# Substitutions in an antibody Fv against ribosomal protein eL21

The target is large ribosomal subunit protein eL21 from Methanoregula boonei.

Target sequence: MAHHNGPRKKTRYKFKKELRQRGLPPVTSVIQQFEVGEKVHIVVNSSVQKGMPHRRFHGLTGTVIGKRGRAWMLTIHDGNAEKTVIARPQHLKAQK

Starting Fv, with VH and VL each numbered sequentially: VH: QITLKESGPTLVKPTQTLTLTCTFSGFSLSTSNFEVSWIRQPPGKALEWLASILLNDFKTYNPSLKSRLTVTKDTSKNQVVLTMTNMDPVDTATYYCARTKRTAFRYWGQGTLVTVSS VL: DIQMTQSPSSLSTSVGDRVTITCRASQDIDINLAWYQQKPGKAPKLLIYDADKLQSGVASRFSGSGSGTDFTFTISSLQPEDVATYFCQQGDGIIYTFGQGTKLEIK

All structures and outcomes here are computed predictions, and none comes from an experiment.

## Candidate 1

The substitutions are VH Asn33→Gln and VL Ile94→Val. The asparagine rests against target Gly37 and Glu38, and the isoleucine against target Ile65 and Met73.

The pair is predicted to be harmless but no improvement, so the starting design remains the incumbent. Both new residues keep the same partners, which suggests that these sites tolerate small changes in size.

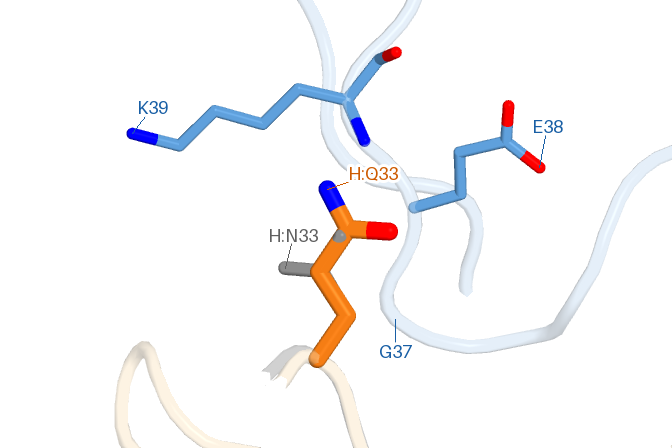
VH Asn33→Gln, with the old side chain in gray, the new one in orange, and target Gly37, Glu38 and Lys39 in blue. In every panel, a dashed line is a polar contact in that particular model; the text goes by what most predictions agree on, which may be fewer bonds.

## Candidate 2

Three VL substitutions come together: Asp30→Ser, Asn32→Tyr and Asp92→Tyr. VL Asp30 forms a salt bridge with target Arg70, and VL Asp92 with target Arg68. VL Asn32 and Asp92 both hydrogen-bond to the backbone of target Gly69.

This is expected to be a weaker binder and is dropped. It has no reliable placement on the target. Removing acidic partners from a basic loop while adding bulky rings is a plausible cause, but no single substitution can be blamed.

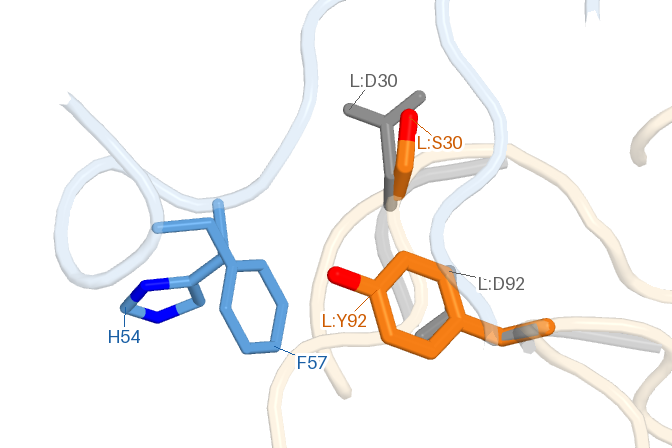
VL Asp92→Tyr and Asp30→Ser with target His54 and Phe57, the old binder overlaid on the new pose.

## Candidate 3

VH Lys101→Arg changes a CDR-H3 residue that only grazes target Glu35.

No real change is expected, and lysine stays. Arginine does reach Glu35 and form a salt bridge. The cost of pulling both charges out of water may cancel that attraction.

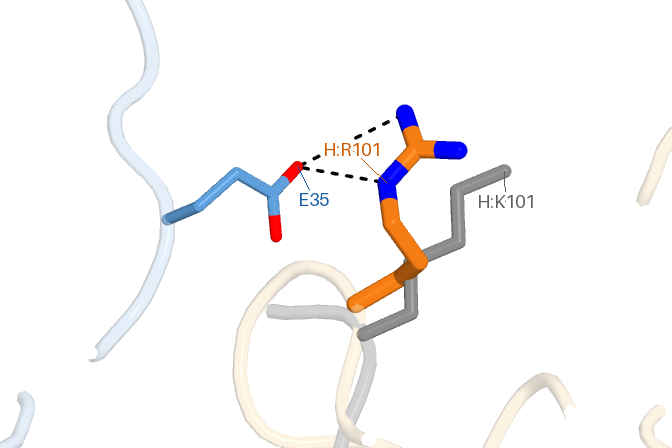
VH Lys101→Arg beside target Glu35.

## Candidate 4

VH Asn33→Asp is paired with VL Gly93→Asp. The asparagine touches target Gly37 and Glu38, while the glycine shares a backbone-to-backbone hydrogen bond with target Lys67.

Together they are expected to hurt, and neither is kept. The modelled pose is too uncertain to read contacts from. Repulsion near target Glu38 and the loss of glycine's flexibility are both possible causes.

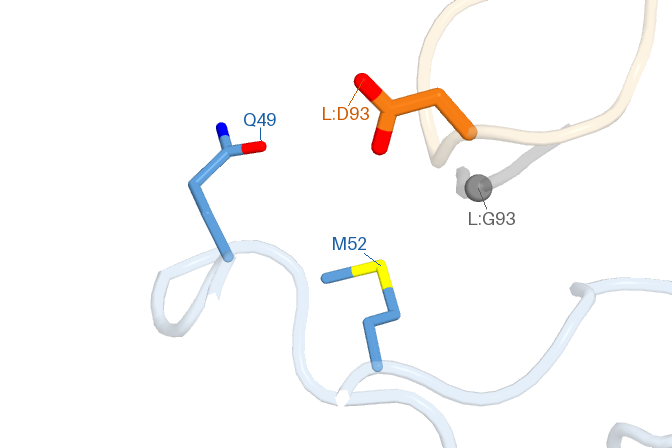
VL Gly93→Asp with target Gln49 and Met52, the old binder overlaid on the new pose.

## Candidate 5

In CDR-H2, VH Asn56→Thr replaces a residue that leans on target Thr63 and hydrogen-bonds to it.

The substitution is predicted to be harmful, so asparagine stays. No dependable pose emerges. Threonine is also polar, but it is shorter and branches near the backbone, so it may be unable to reproduce the amide's reach and geometry.

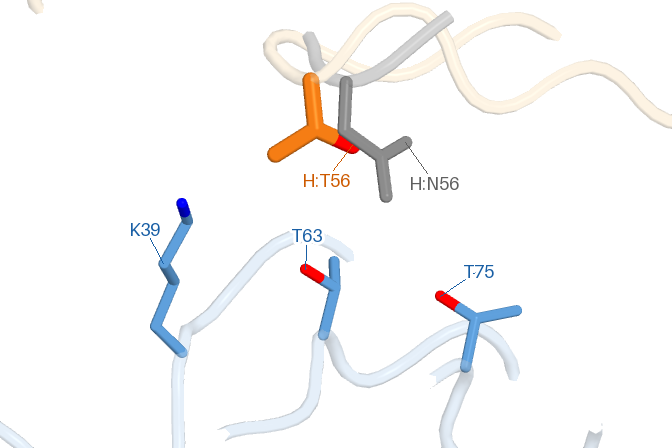
VH Asn56→Thr with target Lys39, Thr63 and Thr75.

## Candidate 6

This candidate combines VH Arg102→Ser with VL Asn32→Tyr. The arginine lies against target Gln33 and has a backbone hydrogen bond with target Glu35. The asparagine bonds to the backbone of target Gly69.

A weaker binder is expected, and the incumbent stands. Again the complex cannot be modelled with confidence. VL Tyr32 is a suspect because it also appears in candidate 2, but neither candidate isolates it.

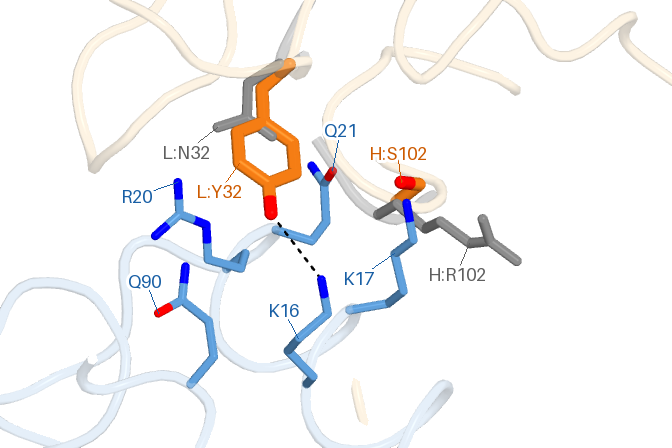
VL Asn32→Tyr and VH Arg102→Ser with target Lys16, Lys17, Arg20, Gln21 and Gln90, the old binder overlaid on the new pose.

## Candidate 7

VL Asp30→Tyr alters the CDR-L1 residue that sits against target Gly69 and Arg70 and pairs with the arginine's charge.

This is expected to help, and it becomes the incumbent. Tyrosine gives up the salt bridge but still touches both residues. Its broad ring may cover the exposed loop well enough to make up for the missing charge.

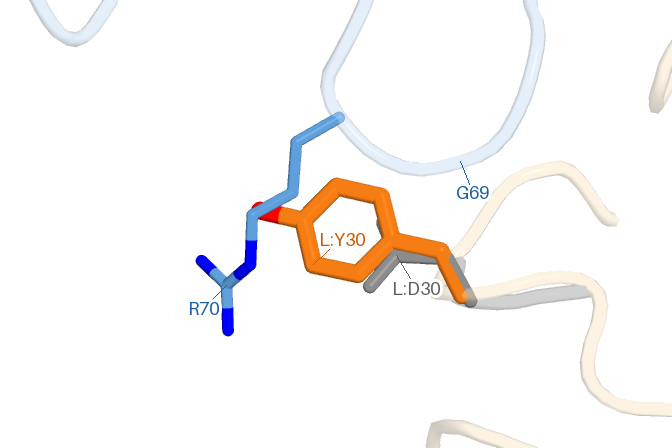
VL Asp30→Tyr beside target Gly69 and Arg70.

## Candidate 8

VH takes Asn33→His, Phe58→Tyr and Lys101→Met. On the target, the asparagine contacts Gly37 and Glu38, the phenylalanine covers Ile65 and Thr75, and the lysine brushes Glu35.

The set is predicted to be helpful, and all three are carried forward. Histidine adds contact with target Glu35, while tyrosine and methionine keep their predecessors' contacts. The wider footprint could contribute, but the three effects cannot be separated.

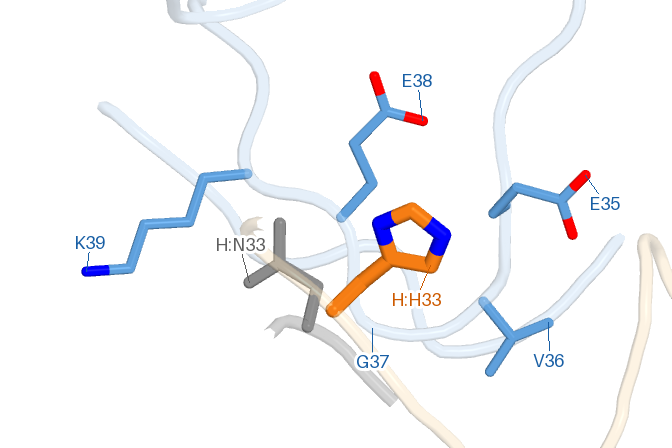
VH Asn33→His with target Glu35 through Lys39.

## Candidate 9

VH His33→Asn comes with VH Glu35→Gln. The histidine touches target Glu35, Gly37 and Glu38, and the VH glutamate rests on target Val36.

The pair is expected to help slightly and makes the new incumbent. Asparagine loses the target Glu35 contact, glutamine stays on Val36, and VH Thr103 regains contact with target Lys67. A neutral amide may suit the hydrophobic valine better than a carboxylate does. Histidine, at least, appears dispensable.

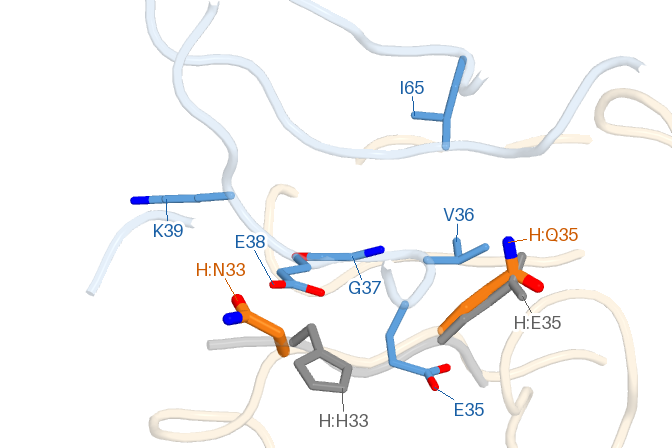
VH His33→Asn and Glu35→Gln with target Glu35 through Lys39 and Ile65.

## Candidate 10

VL Tyr30→Asp puts the original residue back where tyrosine covers target Gly69 and Arg70.

The reversal is predicted to make little difference, so tyrosine stays. Aspartate touches both residues and restores the salt bridge with Arg70. The contacts do not explain why tyrosine's edge in candidate 7 disappears, and it may depend on the rest of the Fv.

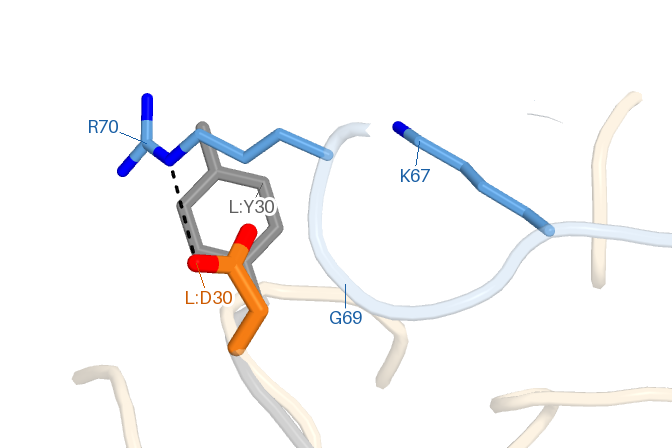
VL Tyr30→Asp with target Lys67, Gly69 and Arg70.

## Candidate 11

VH Leu54→Thr shortens a CDR-H2 side chain that contacts target Val36, Gly37 and Ile65.

It is predicted to be harmless, with no gain, and the incumbent keeps leucine. Threonine touches only Gly37. Leucine's broader hydrophobic contact therefore seems to contribute less than its footprint suggests.

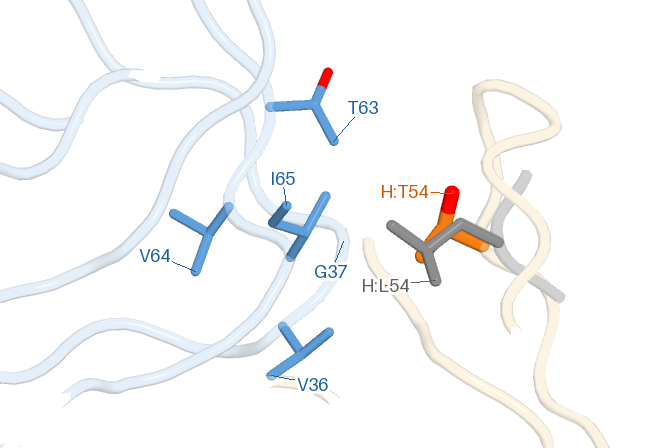
VH Leu54→Thr with target Val36, Gly37 and Thr63 through Ile65.

## Candidate 12

The substitutions are VH Asn33→His, VH Tyr58→Arg and VL Gly93→Gln. On the target, the asparagine meets Gly37 and Glu38, the tyrosine covers Ile65 and Thr75, and the glycine bonds to the Lys67 backbone.

The combination is predicted to be harmful, with some doubt, and is set aside. Each position keeps its target partners, with histidine adding Glu35, arginine a salt bridge to Glu82, and glutamine contact with Arg68. However, VH Leu54 loses target Ile65, and VH Asn56 no longer nestles against target Thr63. Those neighboring losses may outweigh the additions.

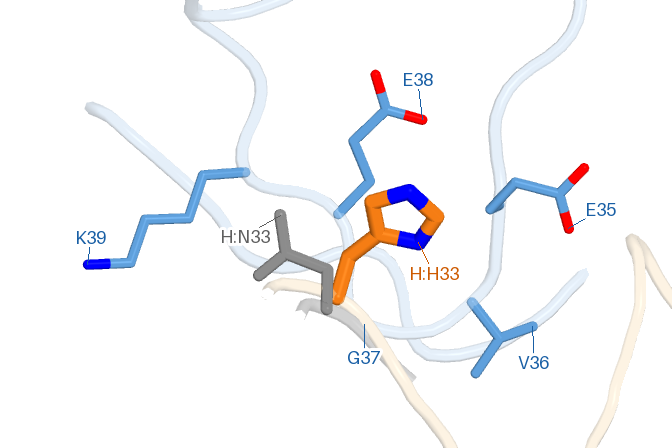
VH Asn33→His alongside target Glu35 through Lys39.

## Candidate 13

VH Thr103→Glu is combined with VL Asn32→Gln. Both old residues touch target Lys67, and the asparagine also bonds to the backbone of target Gly69.

They are expected neither to help nor to hurt and are not adopted. The new residues preserve those contacts. Elsewhere, VH Asn33 trades target Glu38 for a hydrogen bond to the target Val36 backbone, VH Leu54 loses target Gly37, and VH Asn56 loses its bond to target Thr63. The glutamate forms no salt bridge with Lys67, which may be why its charge brings no evident benefit.

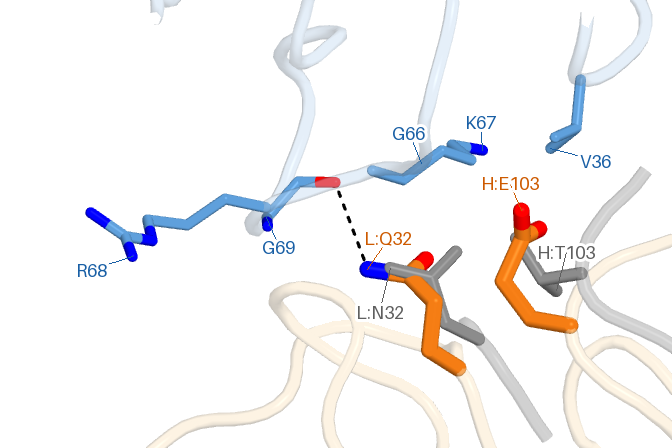
VL Asn32→Gln and VH Thr103→Glu with target Val36 and Gly66 through Gly69.

## Candidate 14

VH receives Asn33→Trp, Leu54→Val and Thr103→Lys. On the target, the asparagine touches Gly37 and Glu38, the leucine Val36, Gly37 and Ile65, and the threonine Lys67.

This is expected to be a weaker binder, so the incumbent holds. Tryptophan adds target Glu35, valine keeps only Val36, and the new lysine merely skims the surface around Lys67. VH Asn56 moves its hydrogen bond from target Thr63 to Thr75, VH Arg102 trades target Gln33 for a salt bridge with Glu35, and VL Asn32 loses target Lys67. Repulsion between the lysines or tryptophan's bulk could be responsible.

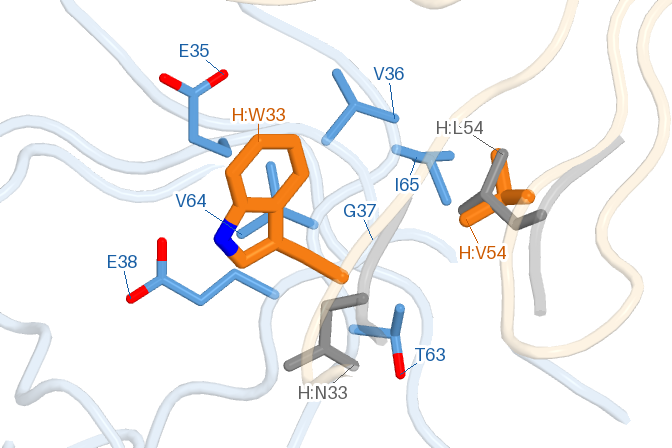
VH Leu54→Val and Asn33→Trp with target Glu35 through Glu38 and Thr63 through Ile65.

## Candidate 15

VH Leu54→Val and Leu55→Ser change adjacent CDR-H2 residues. The first leucine touches target Val36, Gly37 and Ile65, while the second has no consistent target partner.

The pair is expected to help greatly and becomes the incumbent. Valine touches only Val36, and serine hydrogen-bonds to the backbone of target Gly37. VH Asn56 switches its bond from target Thr63 to Thr75, and VH Arg102 gains a salt bridge with target Glu35.

The valine and both shifts also occur in candidate 14, so the serine bond is the distinctive feature. Serine is not tested alone, though, and the smaller valine may be what lets it approach.

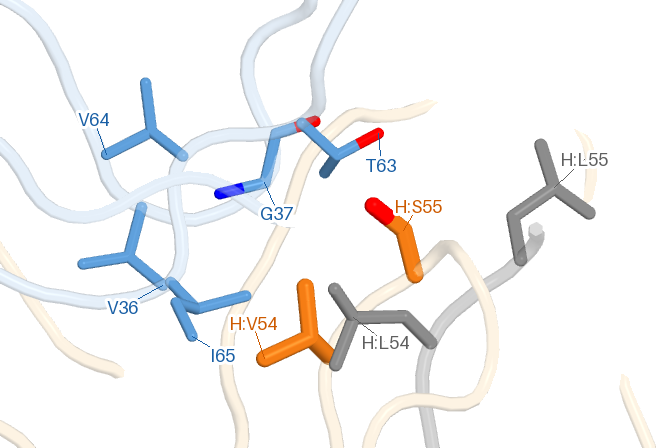
VH Leu54→Val and Leu55→Ser with target Val36, Gly37 and Thr63 through Ile65.

## Candidate 16

VH Met101→Asn replaces a residue in only glancing contact with target Glu35.

It is predicted to be harmful, and methionine stays. Asparagine makes similarly faint contact, but VH Asn33 loses target Glu38 and VH Ser55 loses its bond to target Gly37. Lysine, arginine and methionine are all long, so length here may support the neighboring loops.

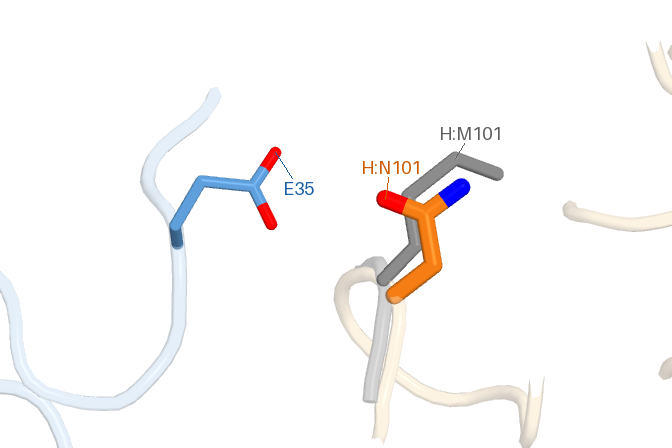
VH Met101→Asn near target Glu35.

## Candidate 17

VH Asn56→Gln accompanies VH Arg102→Gln. The asparagine touches target Thr63 and bonds to Thr75. The arginine lies against target Gln33 and holds target Glu35 through a salt bridge and a backbone hydrogen bond.

These substitutions are expected to hurt and are not kept. VH Gln56 touches target Lys39 and Thr63 without the Thr75 bond, and VH Gln102 loses Glu35 and only brushes the target. VH Tyr58 gains target Glu82, while VL Asn32 loses target Lys67. The missing polar interactions are a likely cause, though either position could dominate.

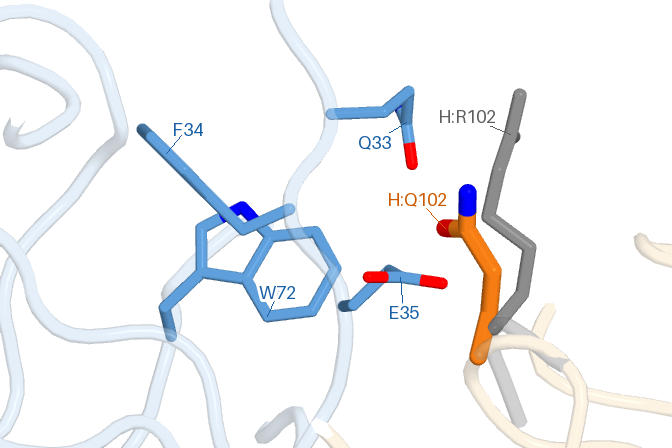
VH Arg102→Gln with target Gln33, Phe34, Glu35 and Trp72.

## The final design and what the predictions favor

Candidate 15 is the overall best and is expected to be a much stronger binder than the start, with moderate confidence in its modelled interface. It carries VH Glu35→Gln, Leu54→Val, Leu55→Ser, Phe58→Tyr and Lys101→Met, plus VL Asp30→Tyr.

Final Fv: VH: QITLKESGPTLVKPTQTLTLTCTFSGFSLSTSNFQVSWIRQPPGKALEWLASIVSNDYKTYNPSLKSRLTVTKDTSKNQVVLTMTNMDPVDTATYYCARTMRTAFRYWGQGTLVTVSS VL: DIQMTQSPSSLSTSVGDRVTITCRASQDIYINLAWYQQKPGKAPKLLIYDADKLQSGVASRFSGSGSGTDFTFTISSLQPEDVATYFCQQGDGIIYTFGQGTKLEIK

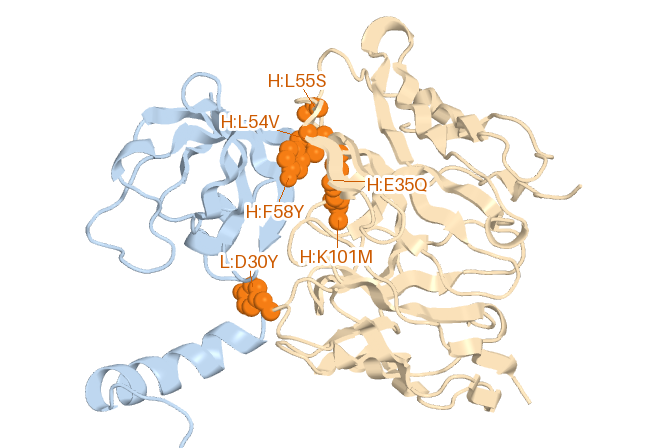
The final complex, with the target in pale blue, the binder in pale orange and side chains that differ from the start as orange spheres.

Around target Val36, Gly37, Thr63 and Thr75, the predictions favor a compact CDR-H2 that can hydrogen-bond: VH Val54 together with Ser55, and Asn56 left in place. They also favor keeping target Ile65 covered by an aromatic residue at VH 58 and a branched hydrophobic one at VL 94. Toward target Glu35 and Val36, the preferred combination is neutral VH Gln35, a long side chain at VH 101 and positive VH Arg102.

Along target Lys67 to Arg70, the favored designs keep backbone hydrogen bonds through an amide at VL 32 and through VL Asp92 and Gly93. VL 30 accepts tyrosine or aspartate.

The clearest things to avoid are threonine at VH 56 and asparagine at VH 101, each predicted to hurt alone. Tyrosine at VL 32, lysine at VH 103 and removal of VH Arg102 are disfavored too, though seen only in combinations. An added salt bridge is not by itself enough to improve predicted binding.